# Nanobody design against acyl carrier protein

Target, acyl carrier protein: MSDTADRVKKIVVEHLGVEADKVTEEASFIDDLGADSLDIVELVMAFEEEFGVEIPDDAAEKISTVSDAIKYIDENKG

Starting nanobody, numbered sequentially rather than by an antibody scheme: QVQLVESGGGLVQAGGSLRLSCAASGSDSSFRIVGWYRQAPGKQRELVAAIDSYGRTFYADSVKGRFTLSRDNAKNTVYLQMNSLKPEDTAVYYCNVRSEGSYWGQGTQVTVSS

The predicted pose of the binder on its target:
Amino acid sequence: MSDTADRVKKIVVEHLGVEADKVTEEASFIDDLGADSLDIVELVMAFEEEFGVEIPDDAAEKISTVSDAIKYIDENKG
Amino acid sequence: QVQLVESGGGLVQAGGSLRLSCAASGSDSSFRIVGWYRQAPGKQRELVAAIDSYGRTFYADSVKGRFTLSRDNAKNTVYLQMNSLKPEDTAVYYCNVRSEGSYWGQGTQVTVSS
């Protein structure tokens, strides 16, 4: 778990335009960070590109918080 | 600024097909991602399909295998091919184009009769 969390946070700040201190691991993309459904799809696509992982649509629908994304990426990047 | 022209909606029998288009023009017309949403009466607007600038796609489970997104970069146009239409697909369909800003079309009605 080198710097997955830092890289995920950076992507979230860039795509959602939120302040970095709001992007905690417990933060919900929709409820806490103001993302809509298309924002989440775009974030997932950005995570796939950054980390070289595949996130199928059904797995993407289960990613609700920053920590959900970090866990999935760590489990799948090899 | 971006102007969006949505077209292709209408009345169709169940099992039929329609192709929606969303054409973007203006100073901010290159897109980062385009989403198609739909809203049936009394329901919340829901995302049904999305395509990014690299051609990667997302489809909601309710439309997978029936709806196909494509794009024509020369015309800054995204198409939603809707096949095997069902009455539950009846809704106003909206395209949302994300570039530097977020832009919505006016909506196009799709009505699927049994």

All structures and binding outcomes here were predicted by computer, and none was measured.

## The CDRs along the target's L38–M45 helix

The first variant combined I33->V, R56->H and N96->M. In the starting nanobody, I33 in CDR1 lay against target L38 and E42, R56 in CDR2 rested on target M45 and hydrogen-bonded to its backbone, and N96 in CDR3 grazed target L38. The variant ranked far lower and could not be placed reliably on the target. Shortening two contacting side chains may have removed too much support, and the starting design remained the parent.

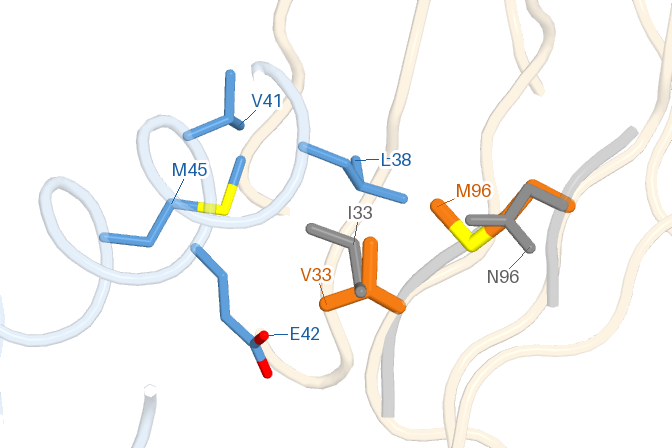
I33->V and N96->M laid onto the parent's pose near target L38, V41, E42 and M45, with old side chains gray, new ones orange and target residues blue. Dashes in these pictures mark polar contacts in a single prediction; the text counts only contacts that most of the models share.

S53->A and Y54->G changed two CDR2 residues at the edge of the site: S53 had no lasting contact, and Y54 only brushed target E49. This variant was a better predicted binder and became the parent. Neither new residue held the target, but framework Y37 gained contact with target L38. Binder D61 no longer sat near the like-charged target E61, while binder K64 lost its packing against target D57. Trimming the loop may have let the nanobody settle with less repulsion.

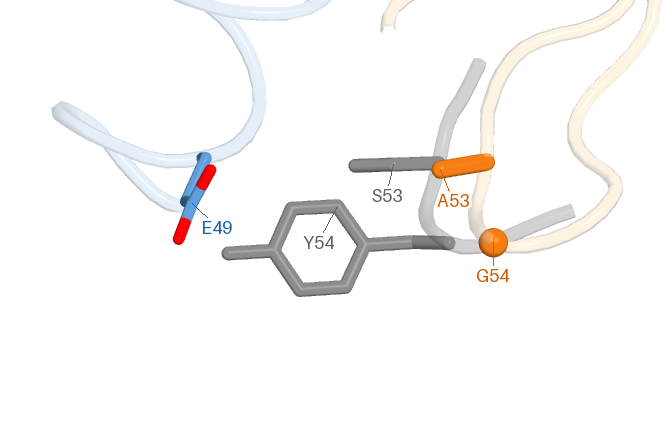
Y54->G and S53->A, shown with target E49.

D52->R and F58->L came next, both in CDR2. Binder D52 leaned on target M45, and the F58 ring lay across target V41, D57 and E61. The pair ranked far lower, with no dependable binding geometry. Arginine may have been too long for the space beside the methionine, and leucine lacks the ring's broad, flat face.

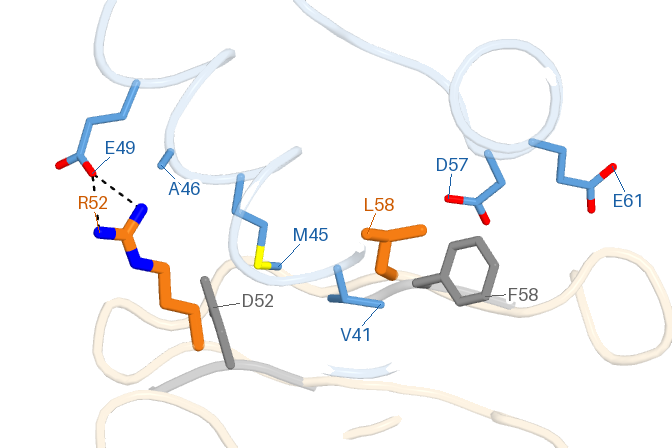
F58->L and D52->R among target V41, M45, A46, E49, D57 and E61.

Another variant carried V34->A, G35->R and R56->M. Binder V34 and G35 each skimmed target L38, while R56 in this parent lay on target M45 and formed a salt bridge with target E48. It was a much poorer predicted binder, and its placement was uncertain. Methionine cannot form that salt bridge, and arginine in place of glycine could have crowded the interface.

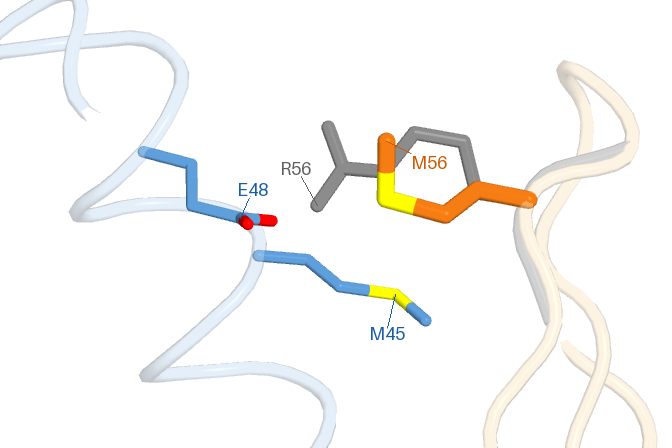
R56->M laid onto the parent's pose beside target M45 and E48.

R56->T and Y59->N altered the same arginine, with its contacts to target M45 and E48, and a CDR2 tyrosine whose backbone hydrogen-bonded to target D57. The result ranked lower. Binder T56 still reached M45 and N59 kept the backbone bond, but the salt bridge to E48 was gone. Losing that charge pair was the likeliest cost.

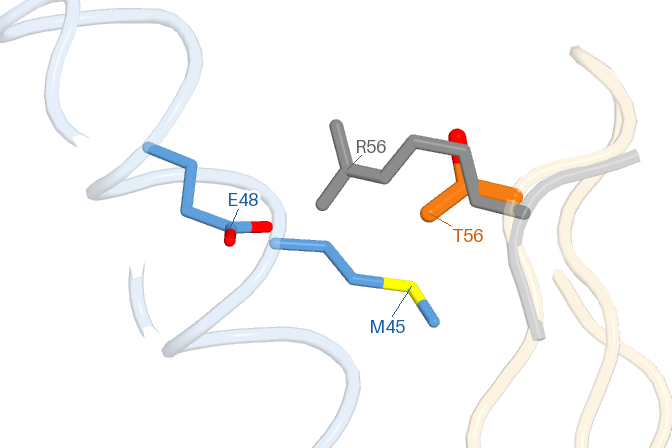
R56->T next to target M45 and E48.

V34->A, D52->N and N96->S were tried together. Binder V34 and N96 were at the fringe of target L38, and D52 touched target M45. The variant ranked higher and took over as parent. The new residues made much the same contacts, and the gains lay elsewhere: binder I33 reached target V41, Y37 hydrogen-bonded to target D36, and R56 bonded to the backbone of target I55. Removing a negative charge near an acidic surface plausibly helped, although no swap was tested alone.

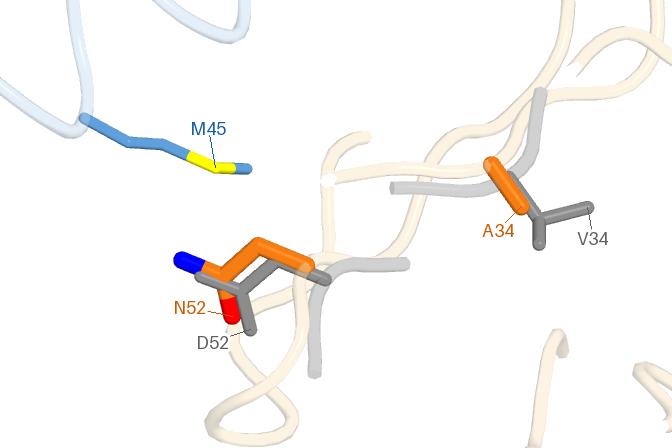
D52->N and V34->A, shown with target M45.

N52->F, R56->W and F58->K recast the CDR2 face. Binder N52 and R56 both met target M45, and R56 now also paired with target E48 and D57 and bonded to the I55 backbone. Binder F58 covered target V41, D57 and E61. This was a far poorer predicted binder, with no trustworthy pose. Two bulky rings may have crowded M45, while neither could replace the arginine's salt bridges.

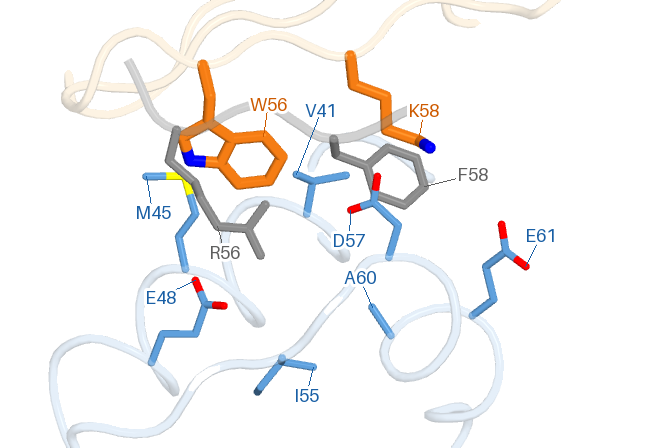
R56->W and F58->K with target V41, M45, E48, I55, D57, A60 and E61.

## The target's D36–L38 end and the region around D57

R98->K and E100->D each preserved a charge in CDR3. Binder R98 formed salt bridges with target D36 and D39 and lay against L38, whereas E100 had no consistent partner. The variant was a better predicted binder and became the parent. K98 kept all of the arginine's contacts, and D100 stayed clear of the target. Binder Y37 traded its hydrogen bond to target D36 for packing against target S37. These small shifts did not clearly explain the gain.

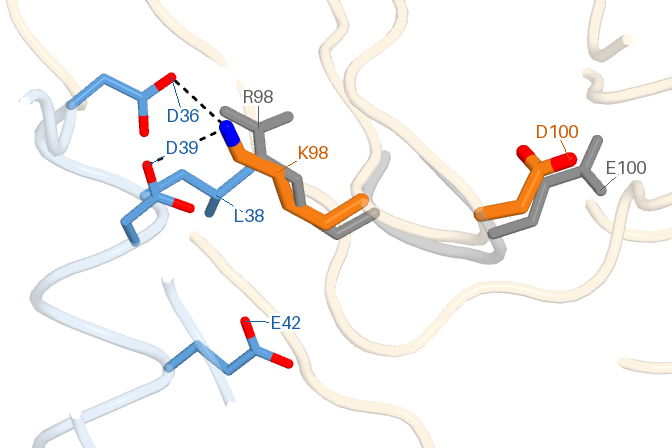
R98->K and E100->D, shown with target D36, L38, D39 and E42.

The next swaps were I33->V, Y59->F and S96->L. Binder I33 spanned target L38, V41 and E42, Y59 made its backbone bond to target D57, and S96 only just reached target L38. The variant ranked below the parent. F59 retained the bond and L96 pressed against L38, but V33 lost V41. Isoleucine's extra carbon may have mattered for covering this hydrophobic patch.

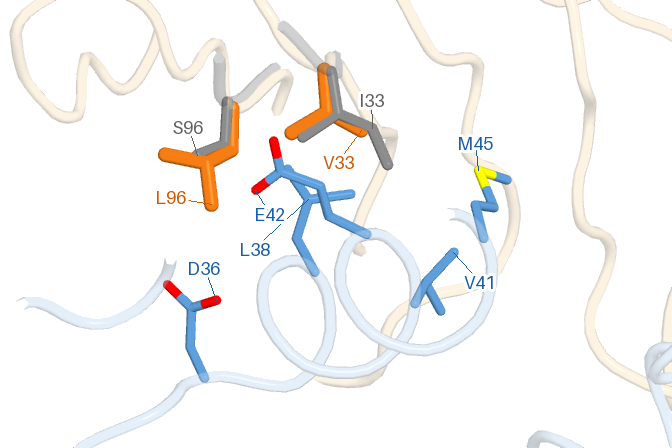
I33->V and S96->L near target D36, L38, V41, E42 and M45.

F58->S and S96->I replaced the ring over target V41, D57 and E61 and the serine at the edge of target L38. A much poorer predicted binder resulted. I96 made firm contact with L38, but S58 merely brushed target V41 and M45. Binder R56 lost its bonds to target I55 and D57, Y59 lost its bond to D57, and binder D61 came close to that like-charged aspartate. Although binder R32 gained a bond to the target's H15 backbone, the CDR2 side seemed to have loosened without its ring.

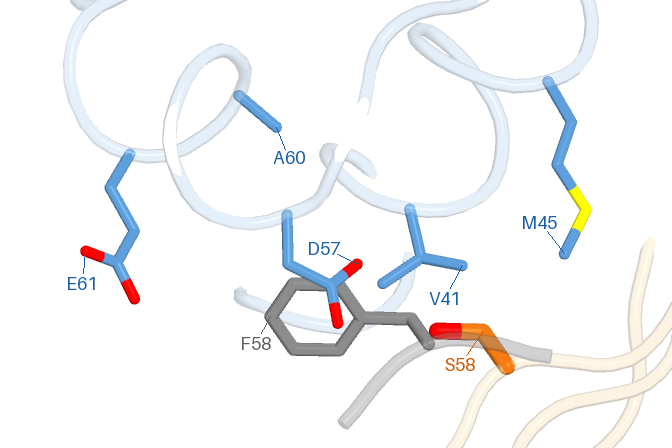
F58->S with target V41, M45, D57, A60 and E61.

A50->E, R56->S and F58->L all fell in CDR2. Binder A50 lightly touched target L38 and V41, R56 engaged target M45, E48, I55 and D57, and F58 lay over target V41, D57 and E61. The variant ranked far lower and gave no convincing complex. It probably suffered both from placing a carboxylate beside hydrophobic residues and from shrinking two well-connected side chains.

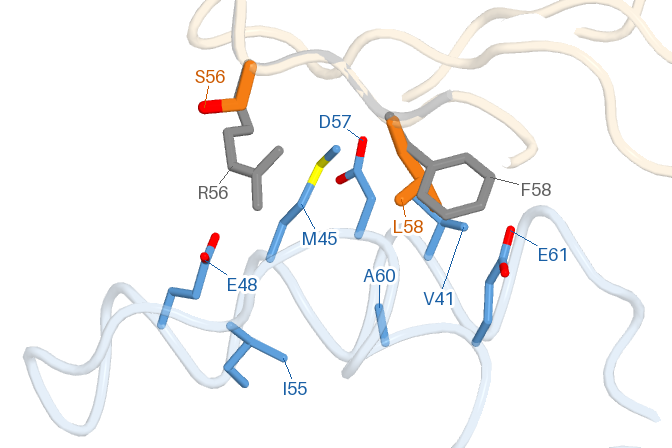
F58->L and R56->S laid onto the parent's pose, with target V41, M45, E48, I55, D57, A60 and E61.

R56->S was also paired with Y59->N, changing both the arginine that linked target M45, E48, I55 and D57 and the tyrosine whose backbone held D57. This variant fell far down the ranking. S56 kept only M45, N59 hardly reached D57, and the unchanged binder F58 slipped off target D57 and E61. Binder R32 bonded to the target's H15 backbone, and binder D61 neared target D57. The arginine may have been holding its neighbours in place as well as supplying charge.

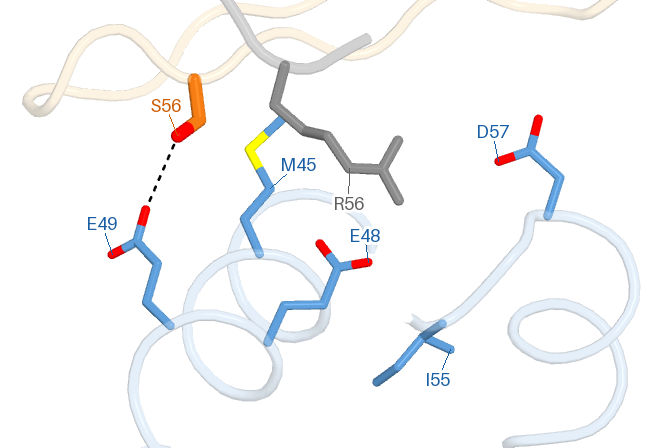
R56->S beside target M45, E48, E49, I55 and D57.

## The aromatic and charged contacts across the site

R32->K, A50->I and Y59->S were combined in one variant. Binder R32 in CDR1 lay against target E42 and formed a salt bridge with it, A50 skimmed target L38 and V41, and Y59 bonded to target D57 through its backbone. It was a far poorer predicted binder, whose position on the target remained unresolved. Isoleucine may have overfilled the alanine's space, but the three effects could not be separated.

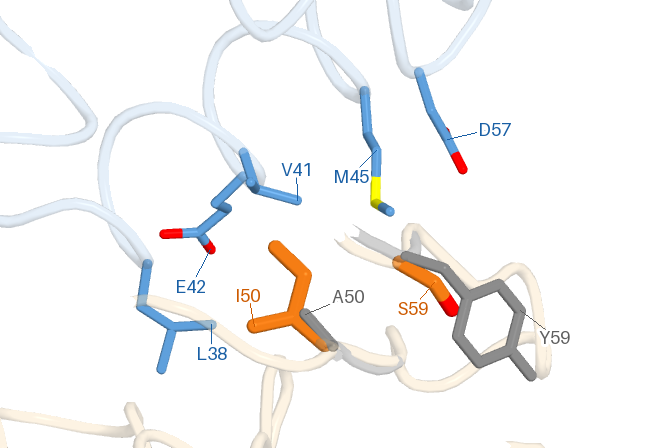
A50->I and Y59->S laid onto the parent's pose near target L38, V41, E42, M45 and D57.

R56->Y and V97->M replaced the arginine serving target M45, E48, I55 and D57 and a CDR3 valine that grazed target L38. The variant ranked well below the parent. Y56 kept only the M45 contact, and M97 found no regular partner. Binder F58 left target D57 and E61, and Y59 lost its backbone bond. Again binder R32 reached the target's H15 backbone and binder D61 approached target D57. A neutral ring apparently could not hold this acidic region as arginine had.

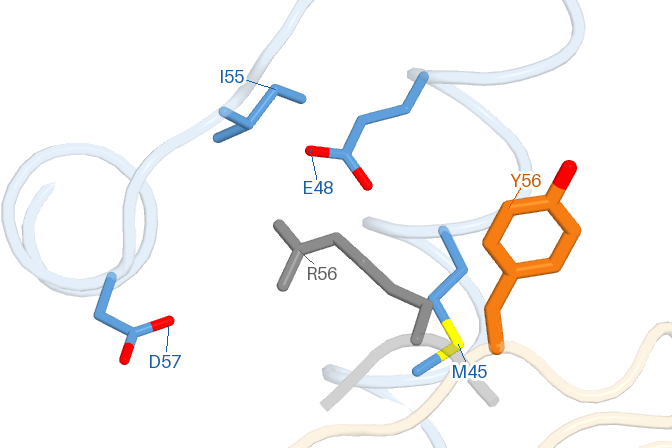
R56->Y with target M45, E48, I55 and D57.

F58->W enlarged the ring lying on target V41, D57 and E61, while K98->R restored the original residue opposite target D36, L38 and D39. Together they made a poorer predicted binder. Both new residues kept those contacts, and W58 added a hydrogen bond to the target's D57 backbone. Binder Y37 regained its bond to target D36 and lost its packing against S37. The contacts offered no clear reason for the decline.

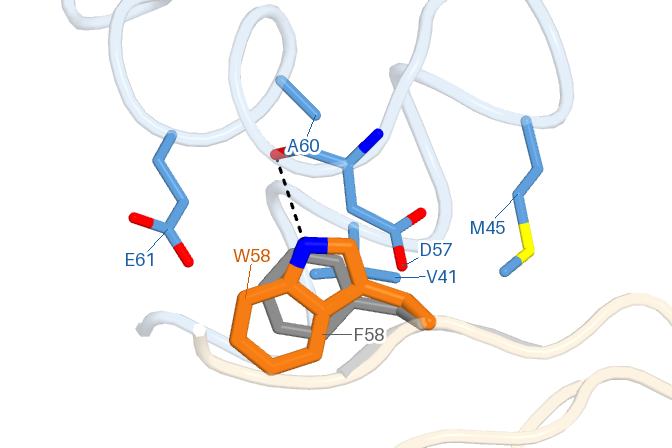
F58->W among target V41, M45, D57, A60 and E61.

S96->F and V97->W put aromatic rings at two CDR3 positions that had only glanced target L38. The variant ranked far lower. F96 lay against L38, while W97 made no persistent contact. Binder K98 picked up a salt bridge to target E42, but binder R32, I33 and Y37 lost their packing against target E42, V41 and S37, respectively. The added bulk probably displaced the surrounding contacts.

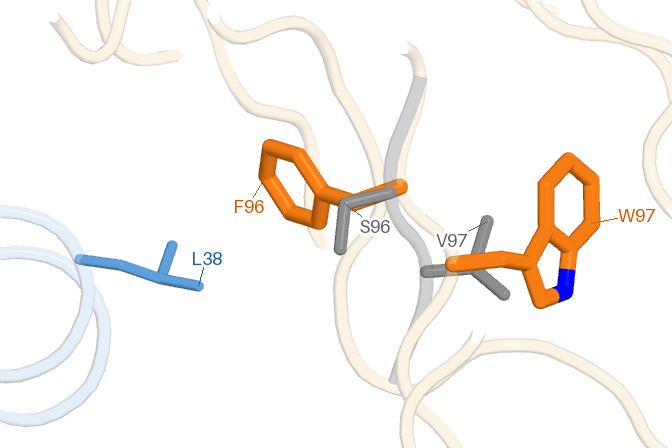
S96->F and V97->W beside target L38, with the old binder laid onto the new pose.

R56->Y was then joined with F58->Y. In the parent, the arginine met target M45, E48, I55 and D57, and the phenylalanine met target V41, D57 and E61. This was a much poorer predicted binder. Y56 retained only M45 and Y58 only V41. Binder Y59 lost its backbone bond, and binder D61 drew near target D57. The resemblance to the other R56->Y variant suggested that the missing arginine was largely responsible.

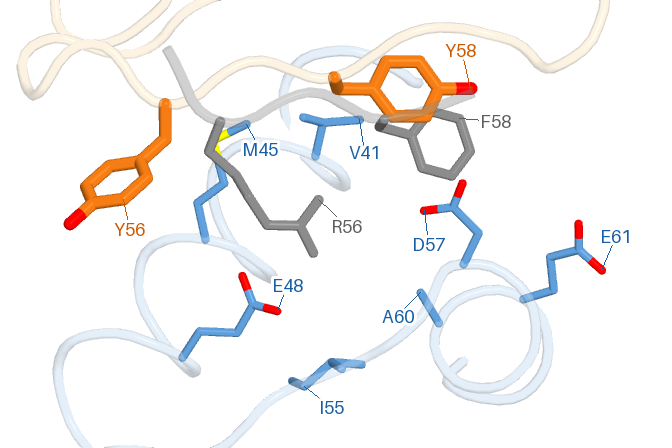
F58->Y and R56->Y with target V41, M45, E48, I55, D57, A60 and E61.

I33->N, R56->K and K98->N involved all three CDRs. Binder I33 covered target L38, V41 and E42, R56 linked target M45, E48, I55 and D57, and K98 paired with target D36 and D39 while touching L38. The variant ranked far lower, and no credible pose emerged. Asparagine likely suited neither the hydrophobic patch nor the pair of aspartates, so the result said little about lysine at position 56.

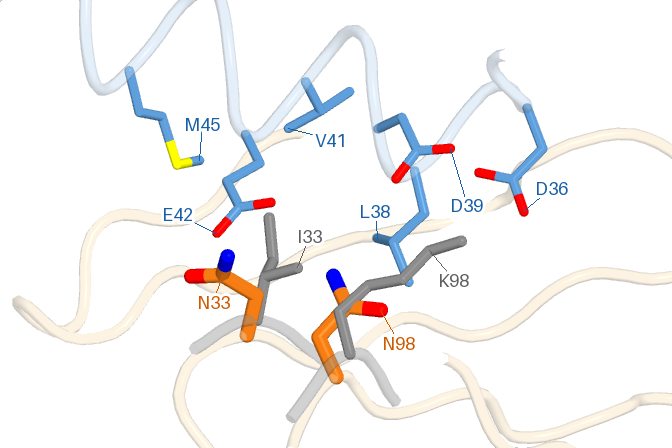
I33->N and K98->N laid onto the parent's pose near target D36, L38, D39, V41, E42 and M45.

## The interface as a whole

The best design was the parent produced by R98->K and E100->D, which also carried V34->A, D52->N, S53->A, Y54->G and N96->S. It was a far better predicted binder than the starting nanobody, and its interface was modelled with confidence.

Final sequence: QVQLVESGGGLVQAGGSLRLSCAASGSDSSFRIAGWYRQAPGKQRELVAAINAGGRTFYADSVKGRFTLSRDNAKNTVYLQMNSLKPEDTAVYYCSVKSDGSYWGQGTQVTVSS

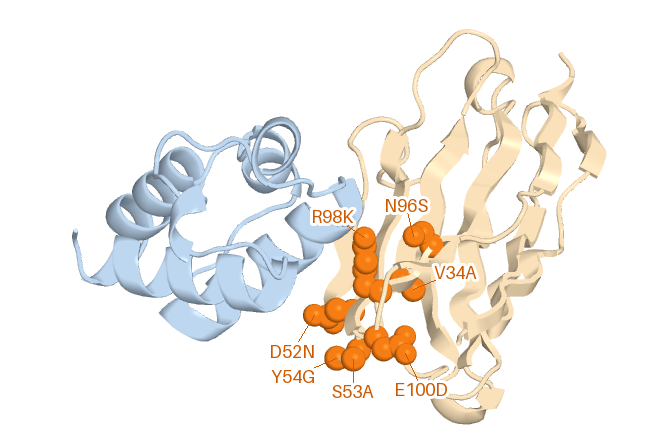
The whole final complex, with the target pale blue, the binder pale orange and the side chains that differ from the start as orange spheres.

The predictions favored a binder that covered the target's hydrophobic L38, V41 and M45 and met the surrounding acids with positive charge. Binder I33, with framework Y37 and L47, supplied the hydrophobic cover over L38 and V41. Binder R32 paired with target E42, K98 with D36 and D39, and R56 with E48 and D57. Phenylalanine at binder position 58 lay over target V41, D57 and E61, next to the backbone bond from Y59 to target D57.

Every variant that replaced binder I33, R56, F58 or Y59 ranked lower, though each also carried other swaps. The predictions therefore favored keeping those residues, along with neutral N52 beside target M45 and small side chains at binder positions 50, 53, 54 and 96. They disfavored shrinking or neutralizing R56, adding bulk beside target L38 even when it made a new contact, and bringing binder acids close to the target's own.